Side-chain edits to a nanobody directed at a DUF433 domain-containing protein

A site built largely from loops, with charged and nonpolar groups side by side, poses a problem of desolvation: a binder must cover the nonpolar surface while giving every polar group it buries a partner to replace water. The target here, a DUF433 domain-containing protein from the Bacteroidota/Chlorobiota group, presented such a site to a nanobody (VHH). All structures, and every gain or loss of binding, were predicted by computation and were not checked by experiment.

Target sequence, which may be one domain of the protein: MPNVNFTGFNRIVADPEYCDGQPRIEGTRITVGAILSYLAGGMNVEQIVQAYPKLSSGDVYEAIAFAAAHFRDRYLPLKLTPAAA

Starting nanobody: EVQLVESGGRLVRTGGSLRLSCAASGDISSILFMGWFRQAPGKEREVVAEIDSFSGETWHADFVKGRFTISRDNAKNTVYLQMNSLKPEDTAVYYCAADLRGGEVDDYDHWGQGTQVTVSS

Structure prediction before any mutation:
Amino acid sequence: MPNVNFTGFNRIVADPEYCDGQPRIEGTRITVGAILSYLAGGMNVEQIVQAYPKLSSGDVYEAIAFAAAHFRDRYLPLKLTPAAA
Amino acid sequence: EVQLVESGGRLVRTGGSLRLSCAASGDISSILFMGWFRQAPGKEREVVAEIDSFSGETWHADFVKGRFTISRDNAKNTVYLQMNSLKPEDTAVYYCAADLRGGEVDDYDHWGQGTQVTVSS
């Protein structure tokens, strides 16, 4: 049905029927999570927008801001692994 | 230019497994997304699974979740579809597709010629 916008994030939409309802840049299949993965993989903003012509640098920064707003104060669980030696 | 060649389609029994392969060649650095689609006789072509070429993030259609898995071997520039617990309704021509534009969610630009999967009772 209709896309859902997020308050304060005009370029980020979600559709329950696409990308498992994950937030994405409007008009693309590029999710906020994917953009974060490109950065974590070593791409800078300029490289991302050159590789993904439908994205602007503003879209990349908006994705970062969205992630920051939605993950503030979260505790990441520690993965307890039996100690070796 | 990008070329896609599917392989692995064949006749299998209900409950069987099959792995489809899609080898990409040409300007593969331009491929942003790859996917598997299928089309049964008299039906519309439908997306089965998709993968982001750089992030490795995957999506699967609900009708195949838990049964089919898309994956990628970056060294071979090959995308796979592992198909488990096959049912007669999975019978279709399976197509590999690539999206070089990063555009609309339905807008794949390049297609293979397809590989037939037939699941018998």

Residues are numbered sequentially along each chain, not by an antibody scheme. In each round, a script edited the best design so far, called the template, within its binding loops (CDR1 to CDR3). The starting nanobody could not be placed reliably on the target, so its contacts were unknown.

Round 1 combined Leu32Ile in CDR1, which moved a side-chain branch nearer the backbone, with Asp99Ser in CDR3, which removed a negative charge. The pair was disfavored by the calculation. No dependable model of the complex emerged to explain why, and the starting design remained the template.

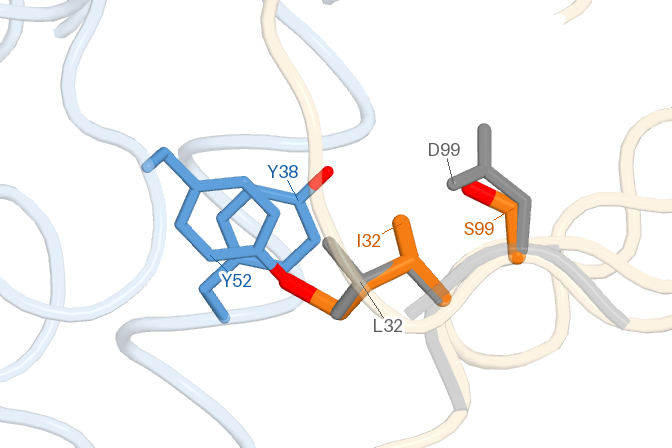
Leu32Ile and Asp99Ser, with the old binder laid onto the new pose, showing old side chains in gray, new ones in orange and target Tyr38 and Tyr52 in blue. Throughout, dashed lines are the polar contacts of just the one model drawn; the text goes by what most predictions agree on, which may be fewer bonds.

Round 2 removed two opposite charges through Glu57Ser in CDR2 and Arg101Ile in CDR3. Predicted binding was essentially unchanged. The nanobody's placement stayed uncertain, and neither edit was kept.

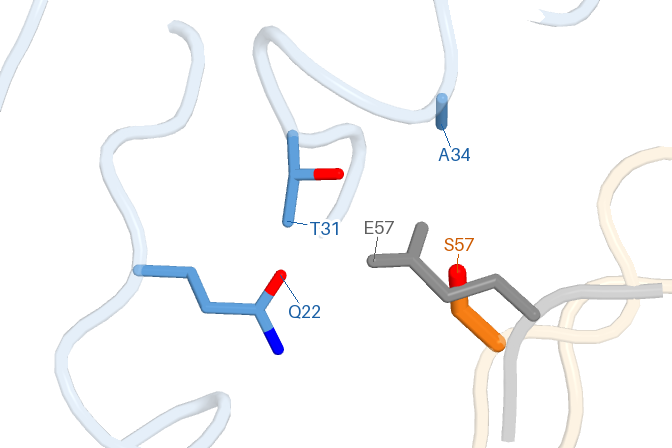
Glu57Ser, shown with target Gln22, Thr31 and Ala34.

In round 3, Gly102Trp put the largest side chain at a CDR3 position that had none. The edit was computed to be unfavorable and was dropped. The loop may have lost useful flexibility, but there was no reliable structure to support that reading.

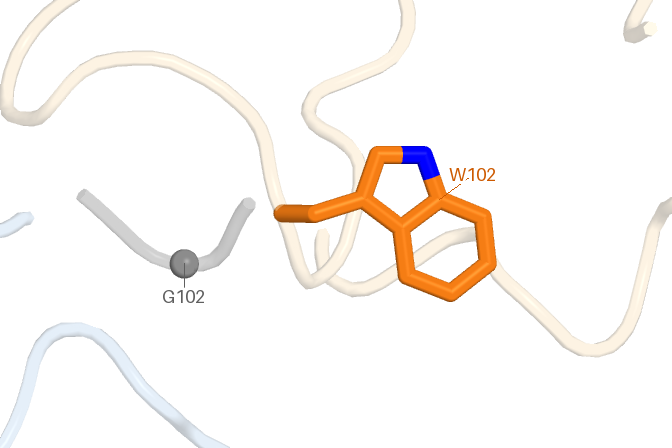
Gly102Trp, with the old binder laid onto the new pose and no target residue near enough to draw.

Round 4 introduced opposite charges into CDR3 with Gly103Arg and Val105Glu. Predicted binding was reduced, and the template stood. With the binding mode still unresolved, the loss could not be traced to either residue.

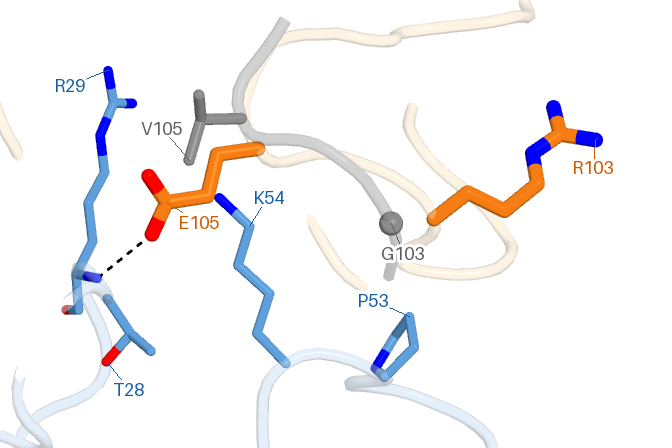
Gly103Arg and Val105Glu with target Thr28, Arg29, Pro53 and Lys54, the old binder superposed on the new pose.

Round 5 made CDR2 more hydrophobic through Asp52Val and Ser55Tyr. The calculation disfavored the combination, which was discarded. The added nonpolar surface did not produce a well-defined interface.

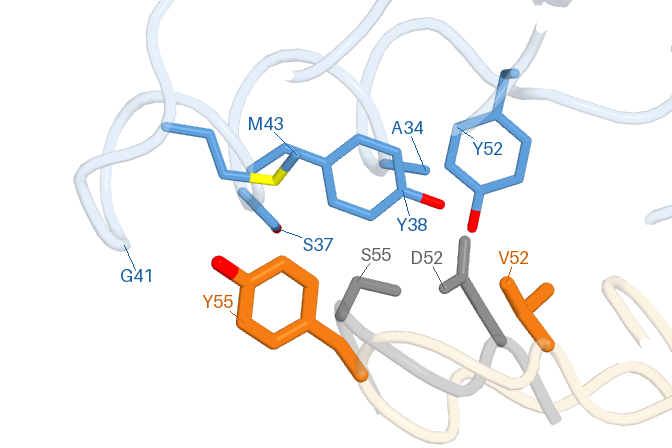
Asp52Val and Ser55Tyr, with target residues including Ala34, Ser37, Tyr38 and Tyr52.

Round 6 exchanged an acid in CDR2 for an aromatic ring with Glu57Tyr. Predicted binding stayed about level, and the edit was not adopted. Since the nanobody still lacked a settled position, this said little about what residue 57 would need in a formed interface.

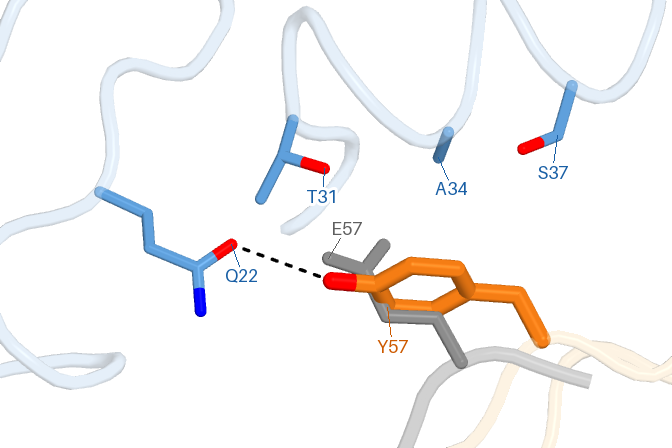
Glu57Tyr, shown with target Gln22, Thr31, Ala34 and Ser37.

Round 7 paired Leu32Tyr in CDR1 with Glu50Asp, which shortened an acidic side chain in CDR2. The result was computed to be unfavorable, and both were set aside. No trustworthy contacts were available to account for it.

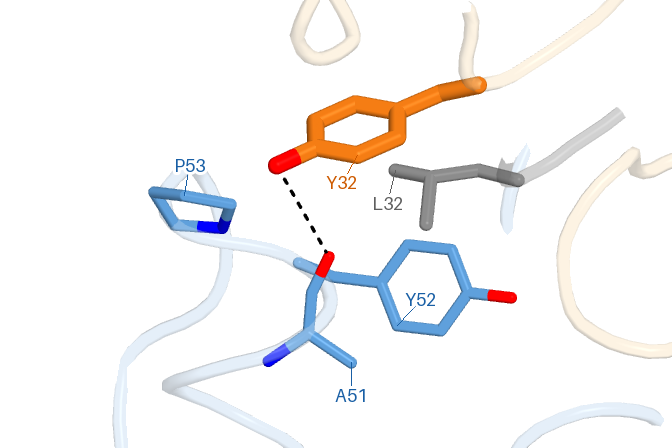
Leu32Tyr, shown with target Ala51, Tyr52 and Pro53.

Round 8 changed adjacent CDR3 residues, replacing an acid through Glu104Leu and a small branched side chain through Val105Tyr. Predicted binding was greatly improved, and this design became the template. The nanobody now took a defined position, with Leu104 against target Tyr18, Gly27 and Thr28 and its backbone hydrogen-bonded to target Arg29. Binder Tyr105 lay against target Tyr18 and Arg29. The two side chains probably anchored the loop by covering the ring of Tyr18 and the surface around it, although their separate contributions were not tested.

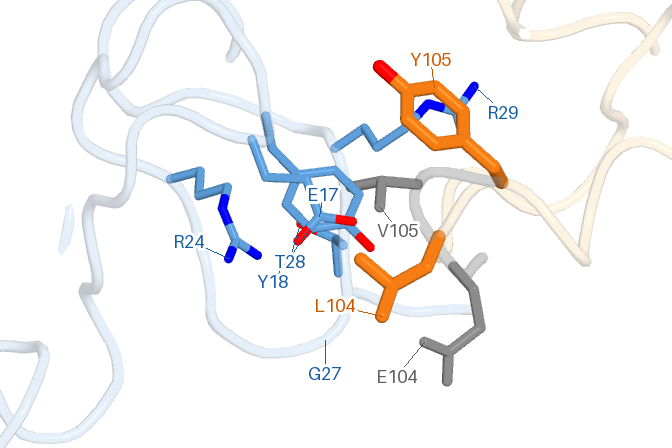
Glu104Leu and Val105Tyr, with target residues including Tyr18, Gly27, Thr28 and Arg29.

Round 9 applied Leu32Trp and Gly103Leu. In the new template, Leu32 rested on target Tyr52, while the backbone of Gly103 hydrogen-bonded to target Arg29, including to its main chain. The pair was strongly disfavored by the calculation and was rejected. The complex could no longer be modelled reliably. A side chain at 103 may have hindered the close approach of the two backbones, or tryptophan may have been too large at 32.

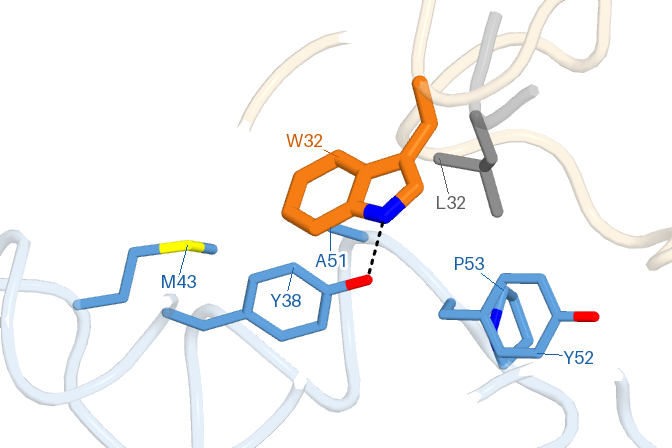
Leu32Trp, shown with target Tyr38, Met43, Ala51, Tyr52 and Pro53.

Round 10 combined Asp52Glu in CDR2 with Leu100Ser in CDR3. Asp52 had touched and hydrogen-bonded to target Tyr38, whereas Leu100 only grazed target Pro53. Predicted binding was about the same, so the template was retained. The longer Glu52 reached both target Tyr38 and Tyr52, with hydrogen bonds and packing to each, and Ser100 still only brushed Pro53. Either the added contacts were worth little or the serine offset them.

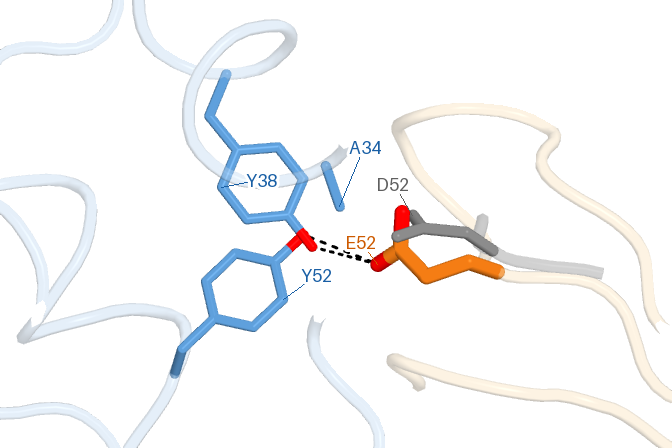
Asp52Glu, shown with target Ala34, Tyr38 and Tyr52.

In round 11, Gly102Lys and Gly103Thr replaced the two CDR3 glycines, each of which formed a main-chain hydrogen bond with the backbone of target Arg29. Predicted binding was sharply reduced, and the edits were dropped. The variant had no well-defined binding mode. Glycine permits backbone angles and close approaches that are difficult for other residues, especially β-branched ones such as threonine, and the loop plausibly relied on this.

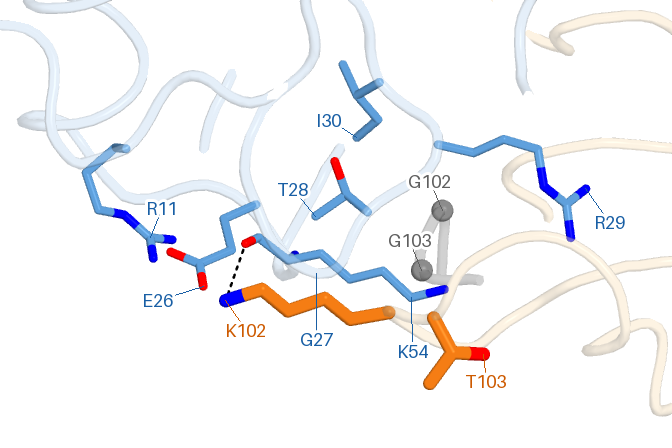
Gly102Lys and Gly103Thr, with target residues including Gly27, Thr28, Arg29 and Ile30.

Round 12 tested Asp52Glu alone, again replacing the aspartate that bonded to target Tyr38. The edit was favored by the calculation and entered the template. Glu52 once more packed against and hydrogen-bonded to target Tyr38 and Tyr52, although binder Phe54 lost its contact with target Met43. The extra methylene apparently let the carboxylate bridge the two tyrosines. Comparison with round 10 suggested that Leu100Ser carried a cost, which its marginal target contact did not explain.

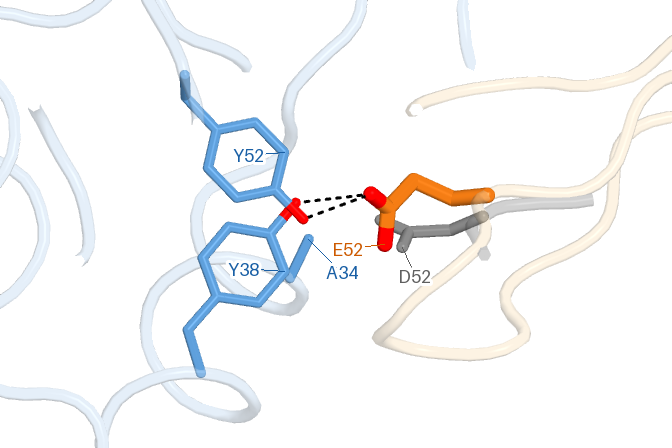
Asp52Glu beside target Ala34, Tyr38 and Tyr52.

Round 13 joined Phe54Arg in CDR2 with Leu100Ser. The Phe54 ring had lain against target Tyr38 and Tyr52, and Leu100 made only glancing contact with target Pro53. The pair was computed to be highly unfavorable and was not kept. Arg54 packed against target Tyr38 and Met43 but did not engage Tyr52, while Ser100 remained at the edge of Pro53. Lost aromatic packing may have contributed, as may a role for Leu100 in shaping CDR3.

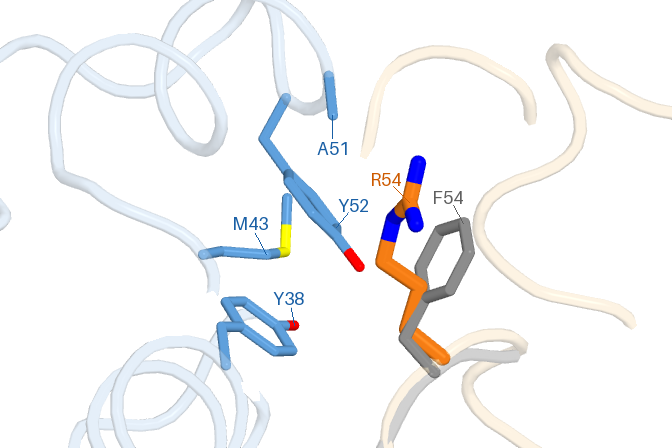
Phe54Arg, shown with target Tyr38, Met43, Ala51 and Tyr52.

Round 14 introduced Phe54Met and Gly103Gln, replacing the ring that met target Tyr38 and Tyr52 and a glycine bonded to target Arg29. The calculation strongly disfavored this variant, leaving the template as it was. The nanobody's placement became uncertain again. That echoed rounds 9 and 11 and pointed toward position 103, though the methionine could not be cleared.

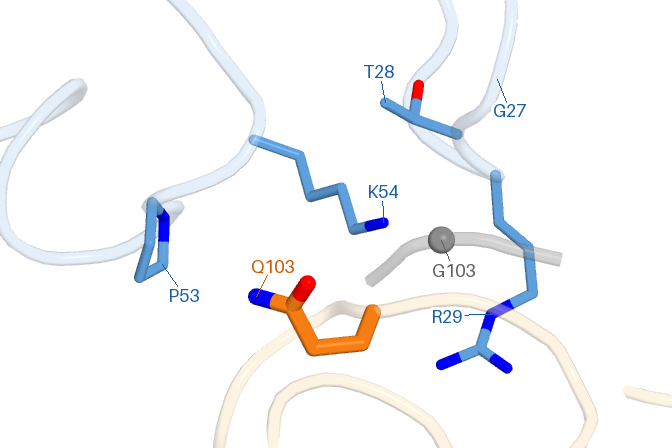
Gly103Gln, shown with target Gly27, Thr28, Arg29, Pro53 and Lys54.

Round 15 shifted aromatic bulk along CDR3 with Gly103Trp and Tyr105Gln. Gly103 had held target Arg29 through its backbone, and Tyr105 had covered target Tyr18 and Arg29. Predicted binding was greatly reduced, and neither edit was carried forward. No dependable complex was obtained, perhaps because the loop was crowded at one position and deprived of ring packing at the other.

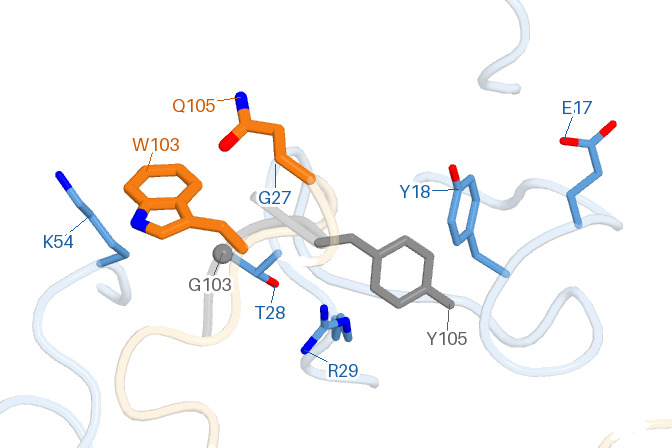
Gly103Trp and Tyr105Gln, with target residues including Tyr18, Gly27, Thr28 and Arg29.

Round 16 combined Phe54Arg with Ser55Ile in CDR2. Phe54 had contacted target Tyr38 and Tyr52, and Ser55 only target Ala34. Predicted binding was improved, and both edits joined the template. Ile55 spread across Ala34, Ser37 and Tyr38 on a target helix, while Arg54 packed against target Tyr38 and Met43 and hydrogen-bonded to target Tyr52, a bond absent in round 13. Isoleucine probably covered the helix more fully and may have helped to position the arginine. Phe54Arg was never tested alone, so it may have been helpful or merely tolerated.

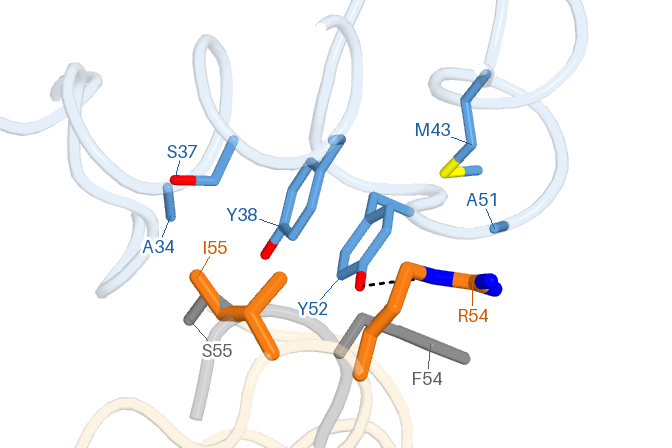
Phe54Arg and Ser55Ile, with target residues including Ala34, Ser37, Tyr38, Met43 and Tyr52.

In round 17, Asp99Asn replaced a CDR3 carboxylate, which formed a salt bridge with target Arg29, with a neutral amide of similar size. The edit was computed to be strongly unfavorable and was rejected. Asn99 had no persistent target contact, and the backbone hydrogen bonds from binder Gly103 and Leu104 to Arg29 disappeared as well. The charge therefore seemed to hold the arginine and the loop in a geometry that allowed those other bonds to form.

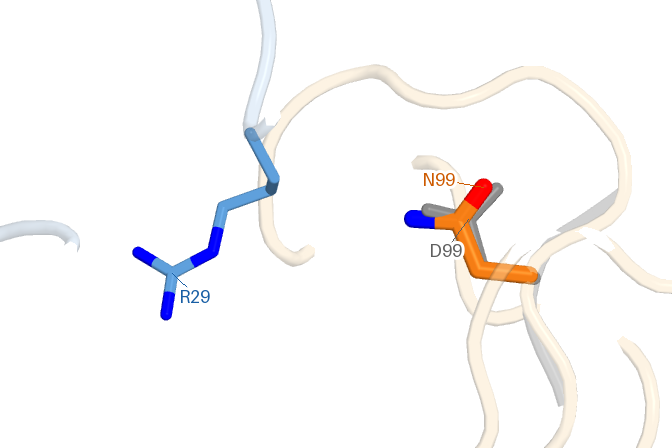
Asp99Asn, shown with target Arg29.

The best design overall came from round 16 and carried Asp52Glu, Phe54Arg, Ser55Ile, Glu104Leu and Val105Tyr. Its predicted binding was far better than that of the starting nanobody, and its interface was modelled with confidence.

Final nanobody: EVQLVESGGRLVRTGGSLRLSCAASGDISSILFMGWFRQAPGKEREVVAEIESRIGETWHADFVKGRFTISRDNAKNTVYLQMNSLKPEDTAVYYCAADLRGGLYDDYDHWGQGTQVTVSS

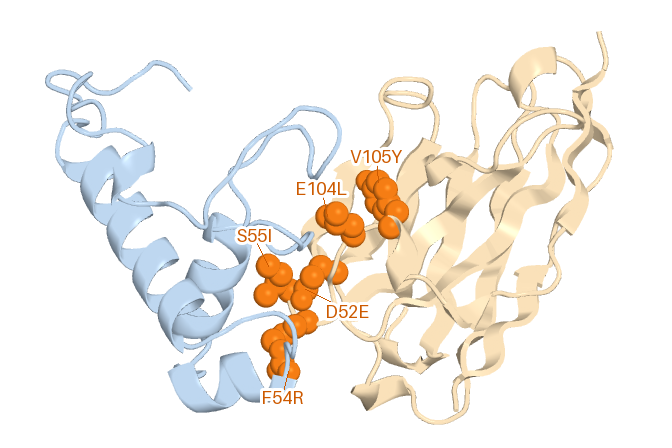
The whole final complex, with the target in pale blue, the binder in pale orange and side chains that differ from the start as orange spheres.

Taken together, the predictions favored a binder that surrounded target Arg29. In the final model, binder Asp99 and Glu50 formed salt bridges with it, Phe33, Tyr105 and Tyr108 packed around it, and Tyr108 and the backbone of residues 102 to 104 supplied hydrogen bonds. The preferred CDR3 had an acid at 99, leucine at 100, glycines at 102 and 103, and a nonpolar and aromatic pair at 104 and 105 over target Tyr18.

Around target Tyr38 and Tyr52, the calculation favored an acid at binder position 52 long enough to reach both tyrosines, and a branched nonpolar residue at 55 together with arginine at 54, while binder Leu32 lay against Tyr52. Other modelled contacts were not probed once the interface had formed. These included binder Glu57 with target Thr31, binder Trp59 with target Cys19 and Asp20, and salt bridges from binder Lys65 and Asp107 to target Asp20 and Lys54, respectively.

The predictions argued most directly against removing the charge at binder position 99. They also argued against side chains at 102 or 103, since every such variant was disfavored, although 103 was always changed alongside another position. On less direct evidence, they discouraged serine in place of binder Leu100.